The target is a DeoR family transcriptional regulator from Eubacteriales.

Target sequence: MEVEFLTADTNLPPCLPLPWAMLGLPVSSTAKVMYARLLDAALAAGAEDANGIIFTRCPIVELAGALGRSAMTVKRALRELEDAGLLLRVRQGFGEPNKIYVLIPRDAQKQDCRQAAGPV

Starting minibinder sequence: SAEEVLKLIKQFQQFLVNKIEELKDDQKEIAKKNGAAGDQSKKNIKANREALQALMVAYQKLVDMYKALTQ

Here is the predicted structure of the unmutated complex.
């Protein structure tokens, strides 16, 4: 593995999006990283359902490979995220991966920002 | 209790899933059509999105309650 310093001209490698609200949630670090991976998949290659809501399909084995973790660890992390209300899984037919709807946690920083009281 | 709130969260997850699935995959194509069928499809999509948003507000309150009970 090669490393370099961060400068103004550095092109970042591909990154996973992790909402700030996720950092404080009482779920495992594996669950937080997996959430970021699922959010990235939904944004990069997700499909829209009839309501216009984006979902992704990610098999357990693919998530396990991406995280370098066991399938059991991934299953536990998915349960943690479901129990925390951060994803929905919709069962499909036999042999098909579930639709995964990644739910977006409310970010206090994105709540109503008061406009400065000033005339234009 | 935390266990009771978690049961409600799971119930609301099923409500959300059911509501998501109320619209058939072809509804967006029908909504593009002129006439009564297209107009009704647009209304159905709008109504379903509004219902989903209302369910999400209630769901978020349950999630916040669970978080408070388990910290």
């Amino acid at each position: 593995m090669e490393v370099e310093f961060l400068t103004a001209d550095t092109n970042l490698p591909p990154c996973l999006p992790l909402p700030w609200a996720m950092l404080g949630l009482p779920v495992s670090s594996t669950a937080k990283v997996m959430y970021a991976r699922l959010l990235d998949a939904a944004l990069a290659a997700g499909a829209e359902d009839a309501n216009g809501i984006i979902f992704t399909r990610c098999p357990i084995v693919e998530l396990a490979g991406a995280l370098g973790r066991s399938a059991m660890t991934v299953k536990r992390a998915l349960r943690e995220l479901e129990d925390a209300g951060l994803l929905l899984r919709v069962r499909q037919g036999f042999g098909e991966p579930n639709k995964i709807y990644v739910l977006i946690p409310r970010d206090a920083q994105k709540q109503d920002c008061r406009q400065a009281a000033g005339p234009v | 209790s935390a266990e009771e709130v978690l049961k409600l969260i799971k119930q609301f997850q099923q409500f959300l899933v059911n509501k998501i699935e109320e619209l058939k995959d072809d509804q967006k194509e029908i909504a593009k059509k002129n006439g009564a069928a297209g107009d009704q499809s647009k209304k159905n999509i709008k109504a379903n999105r509004e219902a989903l948003q209302a369910l999400m507000v209630a769901y978020q309150k349950l999630v916040d309650m669970y978080k408070a009970l388990t910290q």

All structures and binding effects described here are computed, not measured.

## Round 1: R49I

According to the prediction, the R49I variant binds far worse than the starting design, our first template. In the binder's second helix, R49 hydrogen bonds to the backbone of target N51. An isoleucine side chain cannot make that bond, and it branches close to the backbone, which can be awkward in a helix. The variant has no reliable bound structure, so the cause stays open.

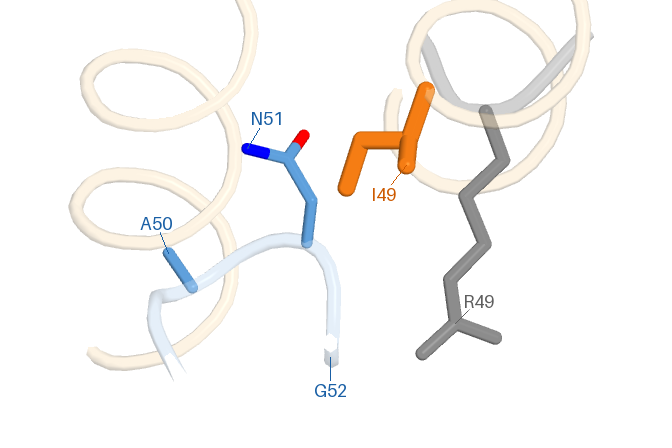
R49I overlaid on the template's pose, with the old side chain gray, the new one orange, and target A50, N51 and G52 blue. The close-ups each come from a single predicted structure, whose polar contacts are dashed; a bond that most other predictions lack is treated as absent in the text.

## Round 2: V63F

The binder with V63F is predicted to roughly match the template. V63, in helix 2, only grazes target A84 and G85, and the larger phenylalanine finds no lasting partner. Contacts appear elsewhere, with target D49 and N51, but bring no net benefit, so valine stays.

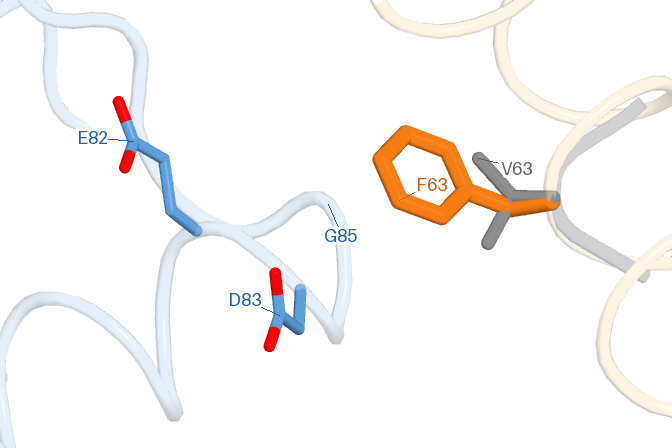
V63F near target E82, D83 and G85, with the old binder overlaid on the new pose.

## Round 3: L52Y

The computed verdict on L52Y is greatly reduced binding. L52, in helix 2, rests against target N51, whereas the tyrosine variant cannot be placed on the target with confidence. A plausible reading is that this space admits a leucine but not a bulky, rigid ring.

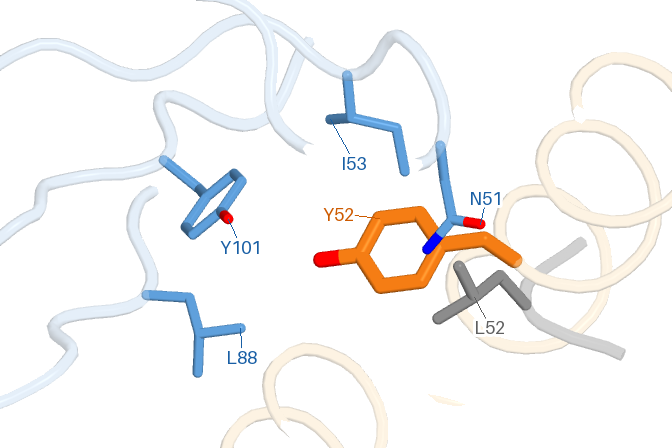
L52Y with target N51, I53, L88 and Y101.

## Round 4: I9Y/L52F

The double change I9Y/L52F is modelled as strongly destabilizing for binding. In the template, I9 of helix 1 brushes target D83 and L52 lies against target N51; the variant has no trustworthy pose. A second aromatic ring tried at position 52 fits the crowding idea, but we cannot separate its effect from that of I9Y. Neither is kept.

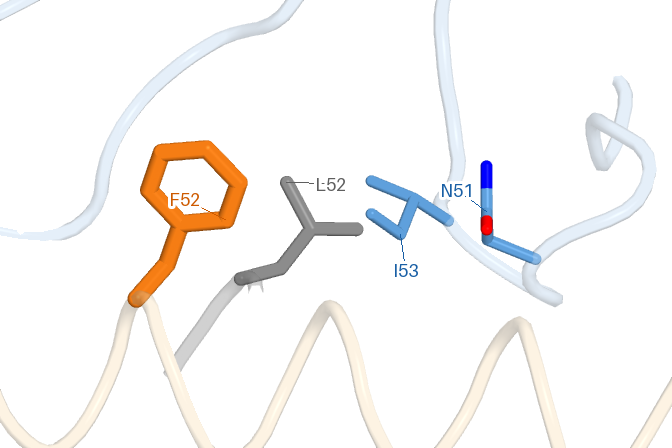
L52F near target N51 and I53, with the variant overlaid on the template's pose.

## Round 5: K24G

For K24G, the predicted effect on binding is favorable. K24, in helix 1, makes only glancing contact with target A50, and glycine is similarly marginal beside A50 and N51. Elsewhere, binder L23 gains a backbone hydrogen bond to target N51 and binder N48 settles against the same residue, while binder K67 loses its packing with target L25. Removing the long side chain may let the binder seat better around N51. This variant becomes the template.

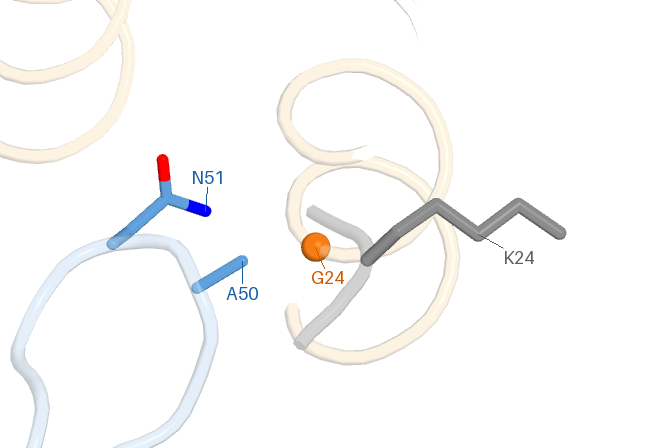
K24G beside target A50 and N51, with the old binder overlaid on the new pose.

## Round 6: L16F/Q27R

The L16F/Q27R variant is predicted to bind far worse than the template. Both positions lie in helix 1, where L16 meets target L88 and Q27 meets target A50 and N51. Both replacements are larger, so crowding is possible, but without a dependable pose or separate variants we cannot blame either one.

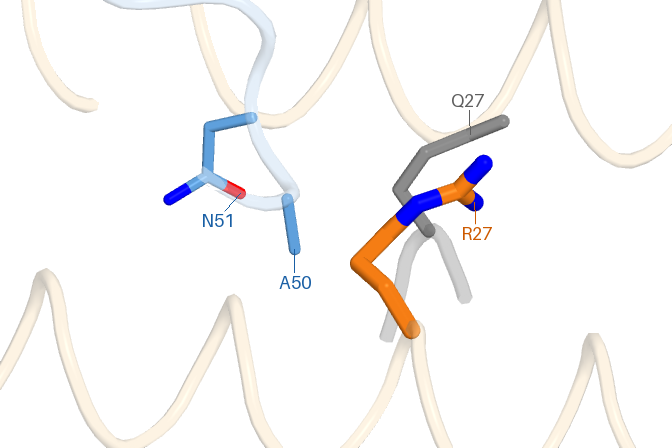
Q27R with target A50 and N51.

## Round 7: R49L

The binder with R49L is expected to bind about as well as the template, which keeps its arginine. The hydrogen bond to the backbone of target N51 gives way to a hydrophobic contact with target I53, apparently a fair trade. The loss in round 1 may therefore reflect isoleucine's shape more than the missing bond, although that template also lacks K24G.

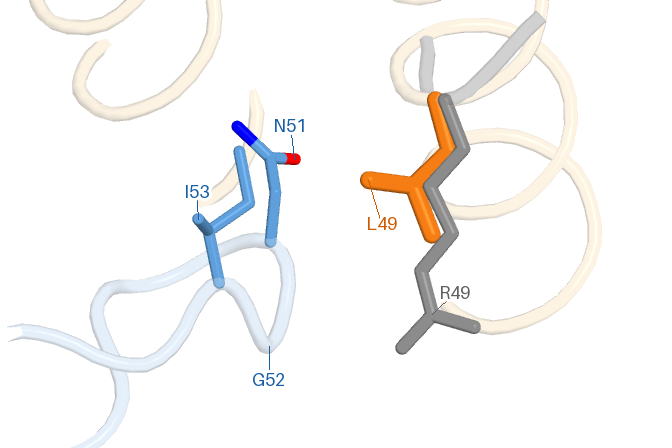
R49L with target N51, G52 and I53.

## Round 8: Q71I

The verdict on Q71I is essentially unchanged predicted binding. This is the binder's last residue, just beyond helix 2, and neither side chain holds a contact with the target. A hydrophobic group generally needs a partner surface to be useful. Glutamine stays.

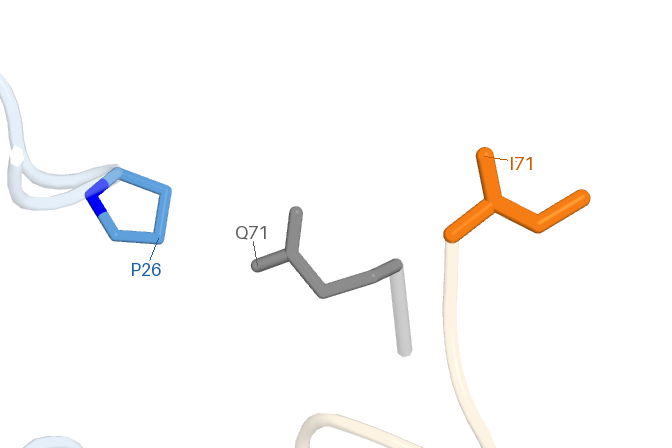
Q71I with target P26.

## Round 9: L16G

L16G is computed to be neutral for binding and is not carried forward. Glycine gives up the leucine's contact with target L88. Meanwhile, binder Q13 and Y59 gain contacts with target E82, and binder K67 reaches target P26. These adjustments may offset the lost packing.

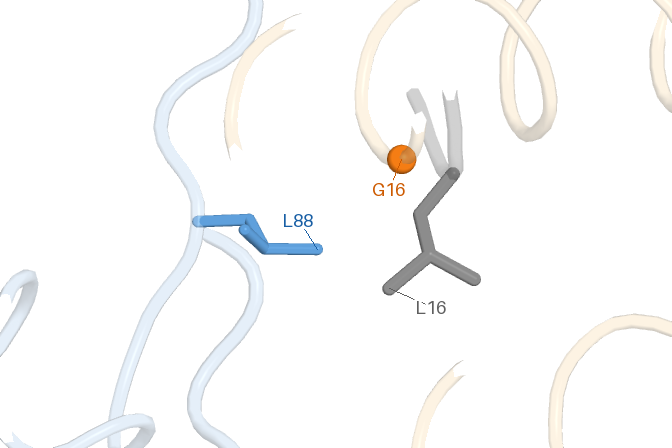
L16G with target L88.

## Round 10: K67L

For K67L, the computed call is favorable. Near the end of helix 2, K67 only skims target L25 and A84, whereas leucine sits against target P26. These target residues are all nonpolar, so the patch probably suits a hydrocarbon side chain better than a charged one. K67L joins K24G in the template.

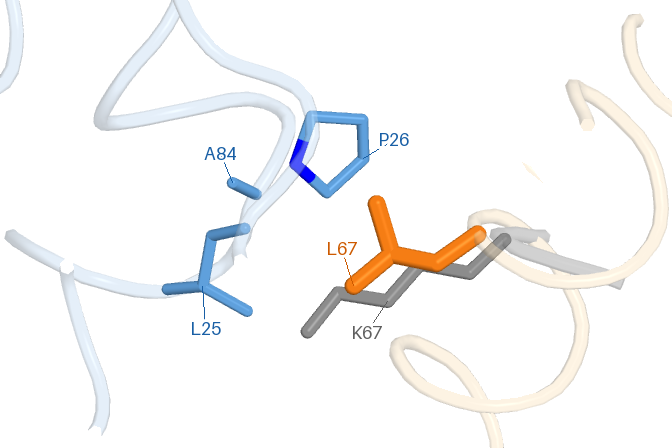
K67L with target L25, P26 and A84.

## Round 11: R49M

According to the prediction, the R49M variant binds much like the template. As leucine does, methionine exchanges the hydrogen bond to target N51 for contact with target I53. Binder I20, E21 and L23 also lose interactions with target Y101, V90 and N51, respectively, at no evident net cost. R49 remains.

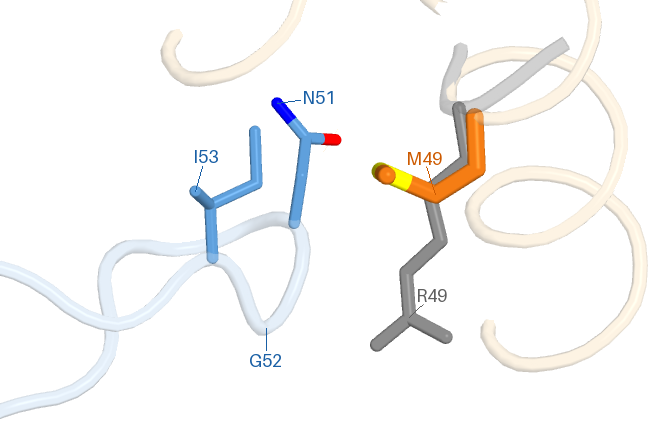
R49M with target N51, G52 and I53.

## Round 12: V17I/I45K

The binder with V17I/I45K is predicted to outbind the template. Both positions keep their partners: residue 17 in helix 1 meets target V90, and residue 45 in helix 2 meets target N51. Binder I20 gains a backbone hydrogen bond to N51 as binder L23 loses its own, and binder R49 now leans on target N51 and I53. Binder L16 and E21 lose their packing with target L88 and V90.

Isoleucine offers V90 more nonpolar surface, and lysine may better suit the polar surroundings of N51, but neither change is tested alone. Both enter the template.

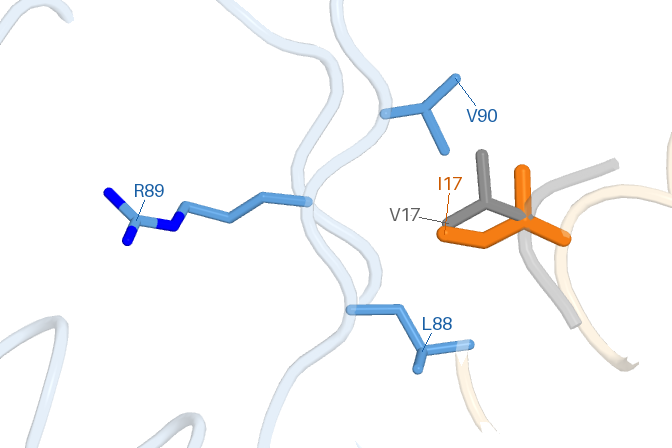
V17I with target L88, R89 and V90.

## Round 13: V57P

The computed verdict on V57P is greatly improved binding. Neither valine nor proline at this helix 2 position has a stable contact with the target, so direct contacts do not explain the gain. Elsewhere, binder Y59 gains a hydrogen bond to the backbone of target G85 and replaces binder M56 against target L103, while binder L16 returns to target L88.

Proline lacks a backbone NH and usually bends or breaks a helix. Here a bend may present Y59 more favorably. The template takes on V57P.

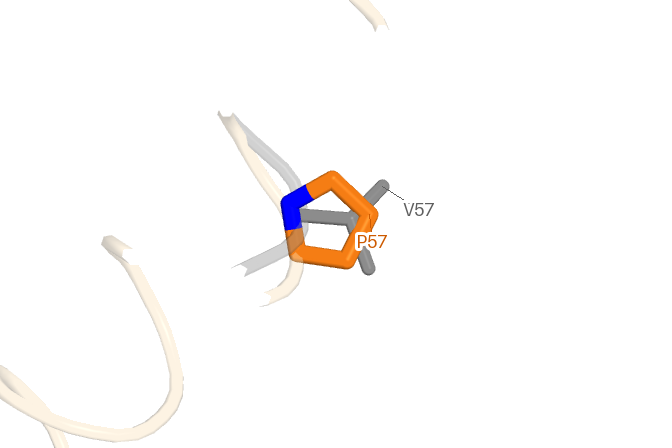
V57P, with no target residue near enough to be drawn.

## Round 14: N48Y

N48Y is modelled as destabilizing for binding. Binder N48, in helix 2, hydrogen bonds to target N51, whereas tyrosine makes only faint contact with it. Tyrosine can form hydrogen bonds too, but its hydroxyl probably lies too far out to serve this partner. The template is unchanged.

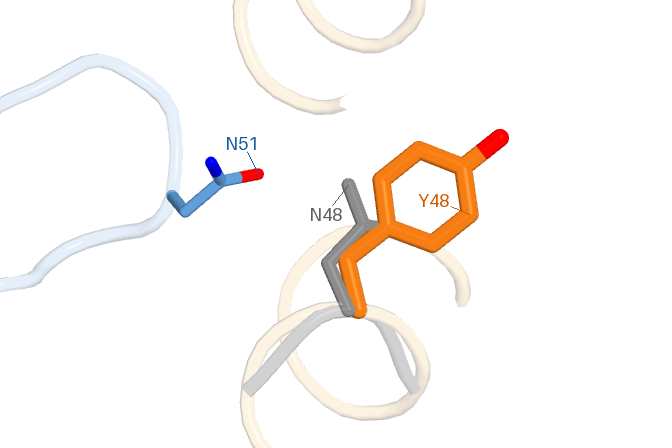
N48Y with target N51.

## Round 15: Q13R

For Q13R, the predicted effect is unfavorable. Q13, in helix 1, hydrogen bonds to the backbone of target E82 and lies against target L88. Arginine preserves both interactions, adding packing with E82 and a salt bridge to target D83. However, binder K10 loses its salt bridges to those same acids, and binder Y59 loses its hydrogen bond to target G85. The new charge seems to displace an existing partner, so Q13 stays.

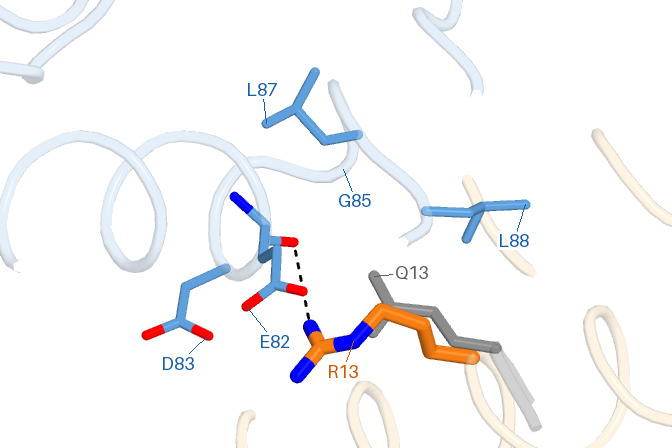
Q13R with target E82, D83, G85, L87 and L88.

## Round 16: E21D

The E21D variant is predicted to bind about the same as the template. E21, in helix 1, hardly reaches target V90, and the shorter aspartate has no persistent contact. With the charge preserved, there is presumably little to lose. The change is not kept.

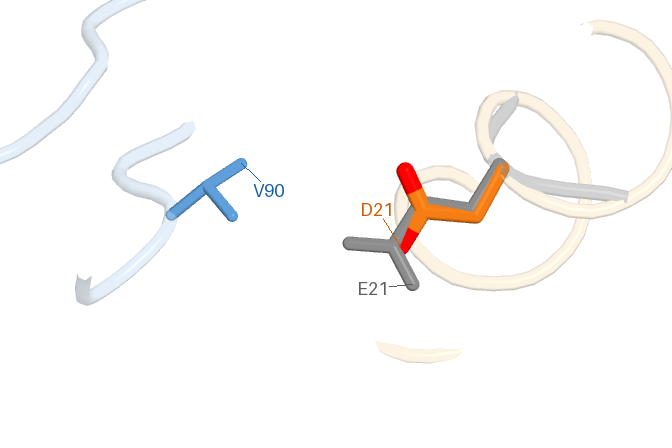
E21D with target V90.

## Round 17: N48H

The binder with N48H roughly matches the template in predicted binding. Histidine maintains the hydrogen bond to target N51. Set beside N48Y, this suggests that position 48 needs a polar group at a suitable reach, which either asparagine or histidine supplies. Asparagine stays.

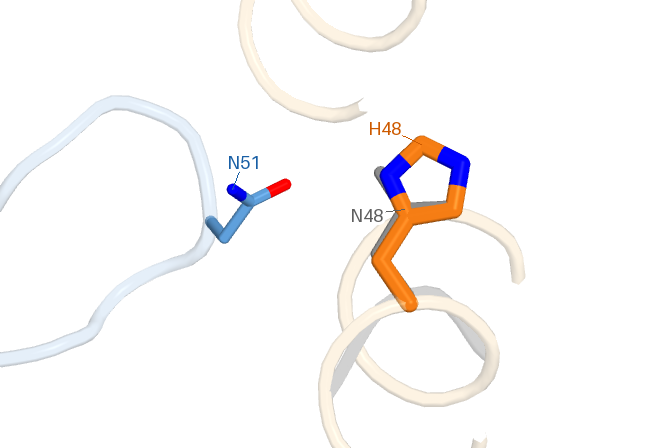
N48H with target N51.

## Round 18: L23F

The computed verdict on L23F is little or no change in binding. Leucine and phenylalanine at this helix 1 position both just brush target N51. The ring appears to have room but nothing useful to cover, and the template keeps L23.

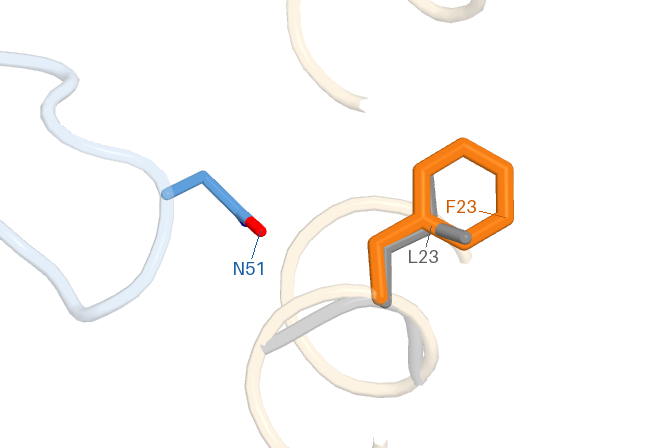
L23F with target N51.

## Round 19: Q13M

Q13M is predicted to be strongly destabilizing for binding. Methionine lies against target E82 and L88 but cannot donate glutamine's hydrogen bond to the E82 backbone. Binder V63 also loses contact with target G85. Since arginine keeps the bond and suffers less, we can infer that it matters more than filling the space.

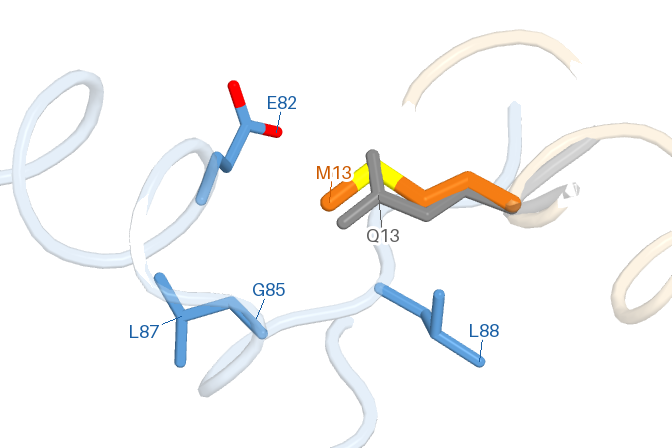
Q13M with target E82, G85, L87 and L88.

## The best design and what the target favors

The best design carries V17I/K24G/I45K/V57P/K67L. It is predicted to bind far better than the starting design, with a confidently modelled interface.

Final sequence: SAEEVLKLIKQFQQFLINKIEELGDDQKEIAKKNGAAGDQSKKNKKANREALQALMPAYQKLVDMYLALTQ

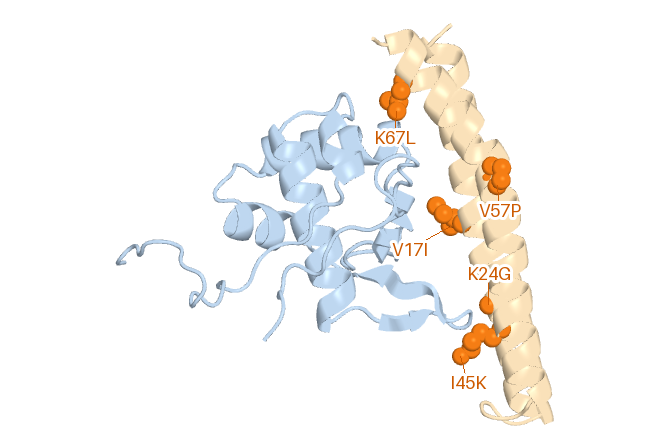
The final complex, with the target pale blue, the binder pale orange, and side chains that differ from the start as orange spheres.

Along helix 1, the predictions favor glutamine at position 13 to bond with the backbone of target E82, and lysine at 10 to pair with target E82 and D83. Aliphatic residues at binder positions 17 and 20 cover target V90 and Y101, while the contact from binder L16 appears dispensable.

Along helix 2, they favor a close fit around target N51: a compact hydrogen-bonding residue at 48, leucine at 52, and arginine at 49, where leucine and methionine are also tolerated. Binder Y59 engages target G85 and L103, and a nonpolar residue at 67 suits target P26. Glycine at 24 in helix 1 and proline at 57 seem to help indirectly, while I17 and K45 are supported only as a pair.

The predictions argue against aromatic rings at binder position 52, tyrosine at 48, isoleucine at 49 and the L16F/Q27R combination. At position 13, they disfavor both losing the hydrogen bond and adding a positive charge that may compete with K10.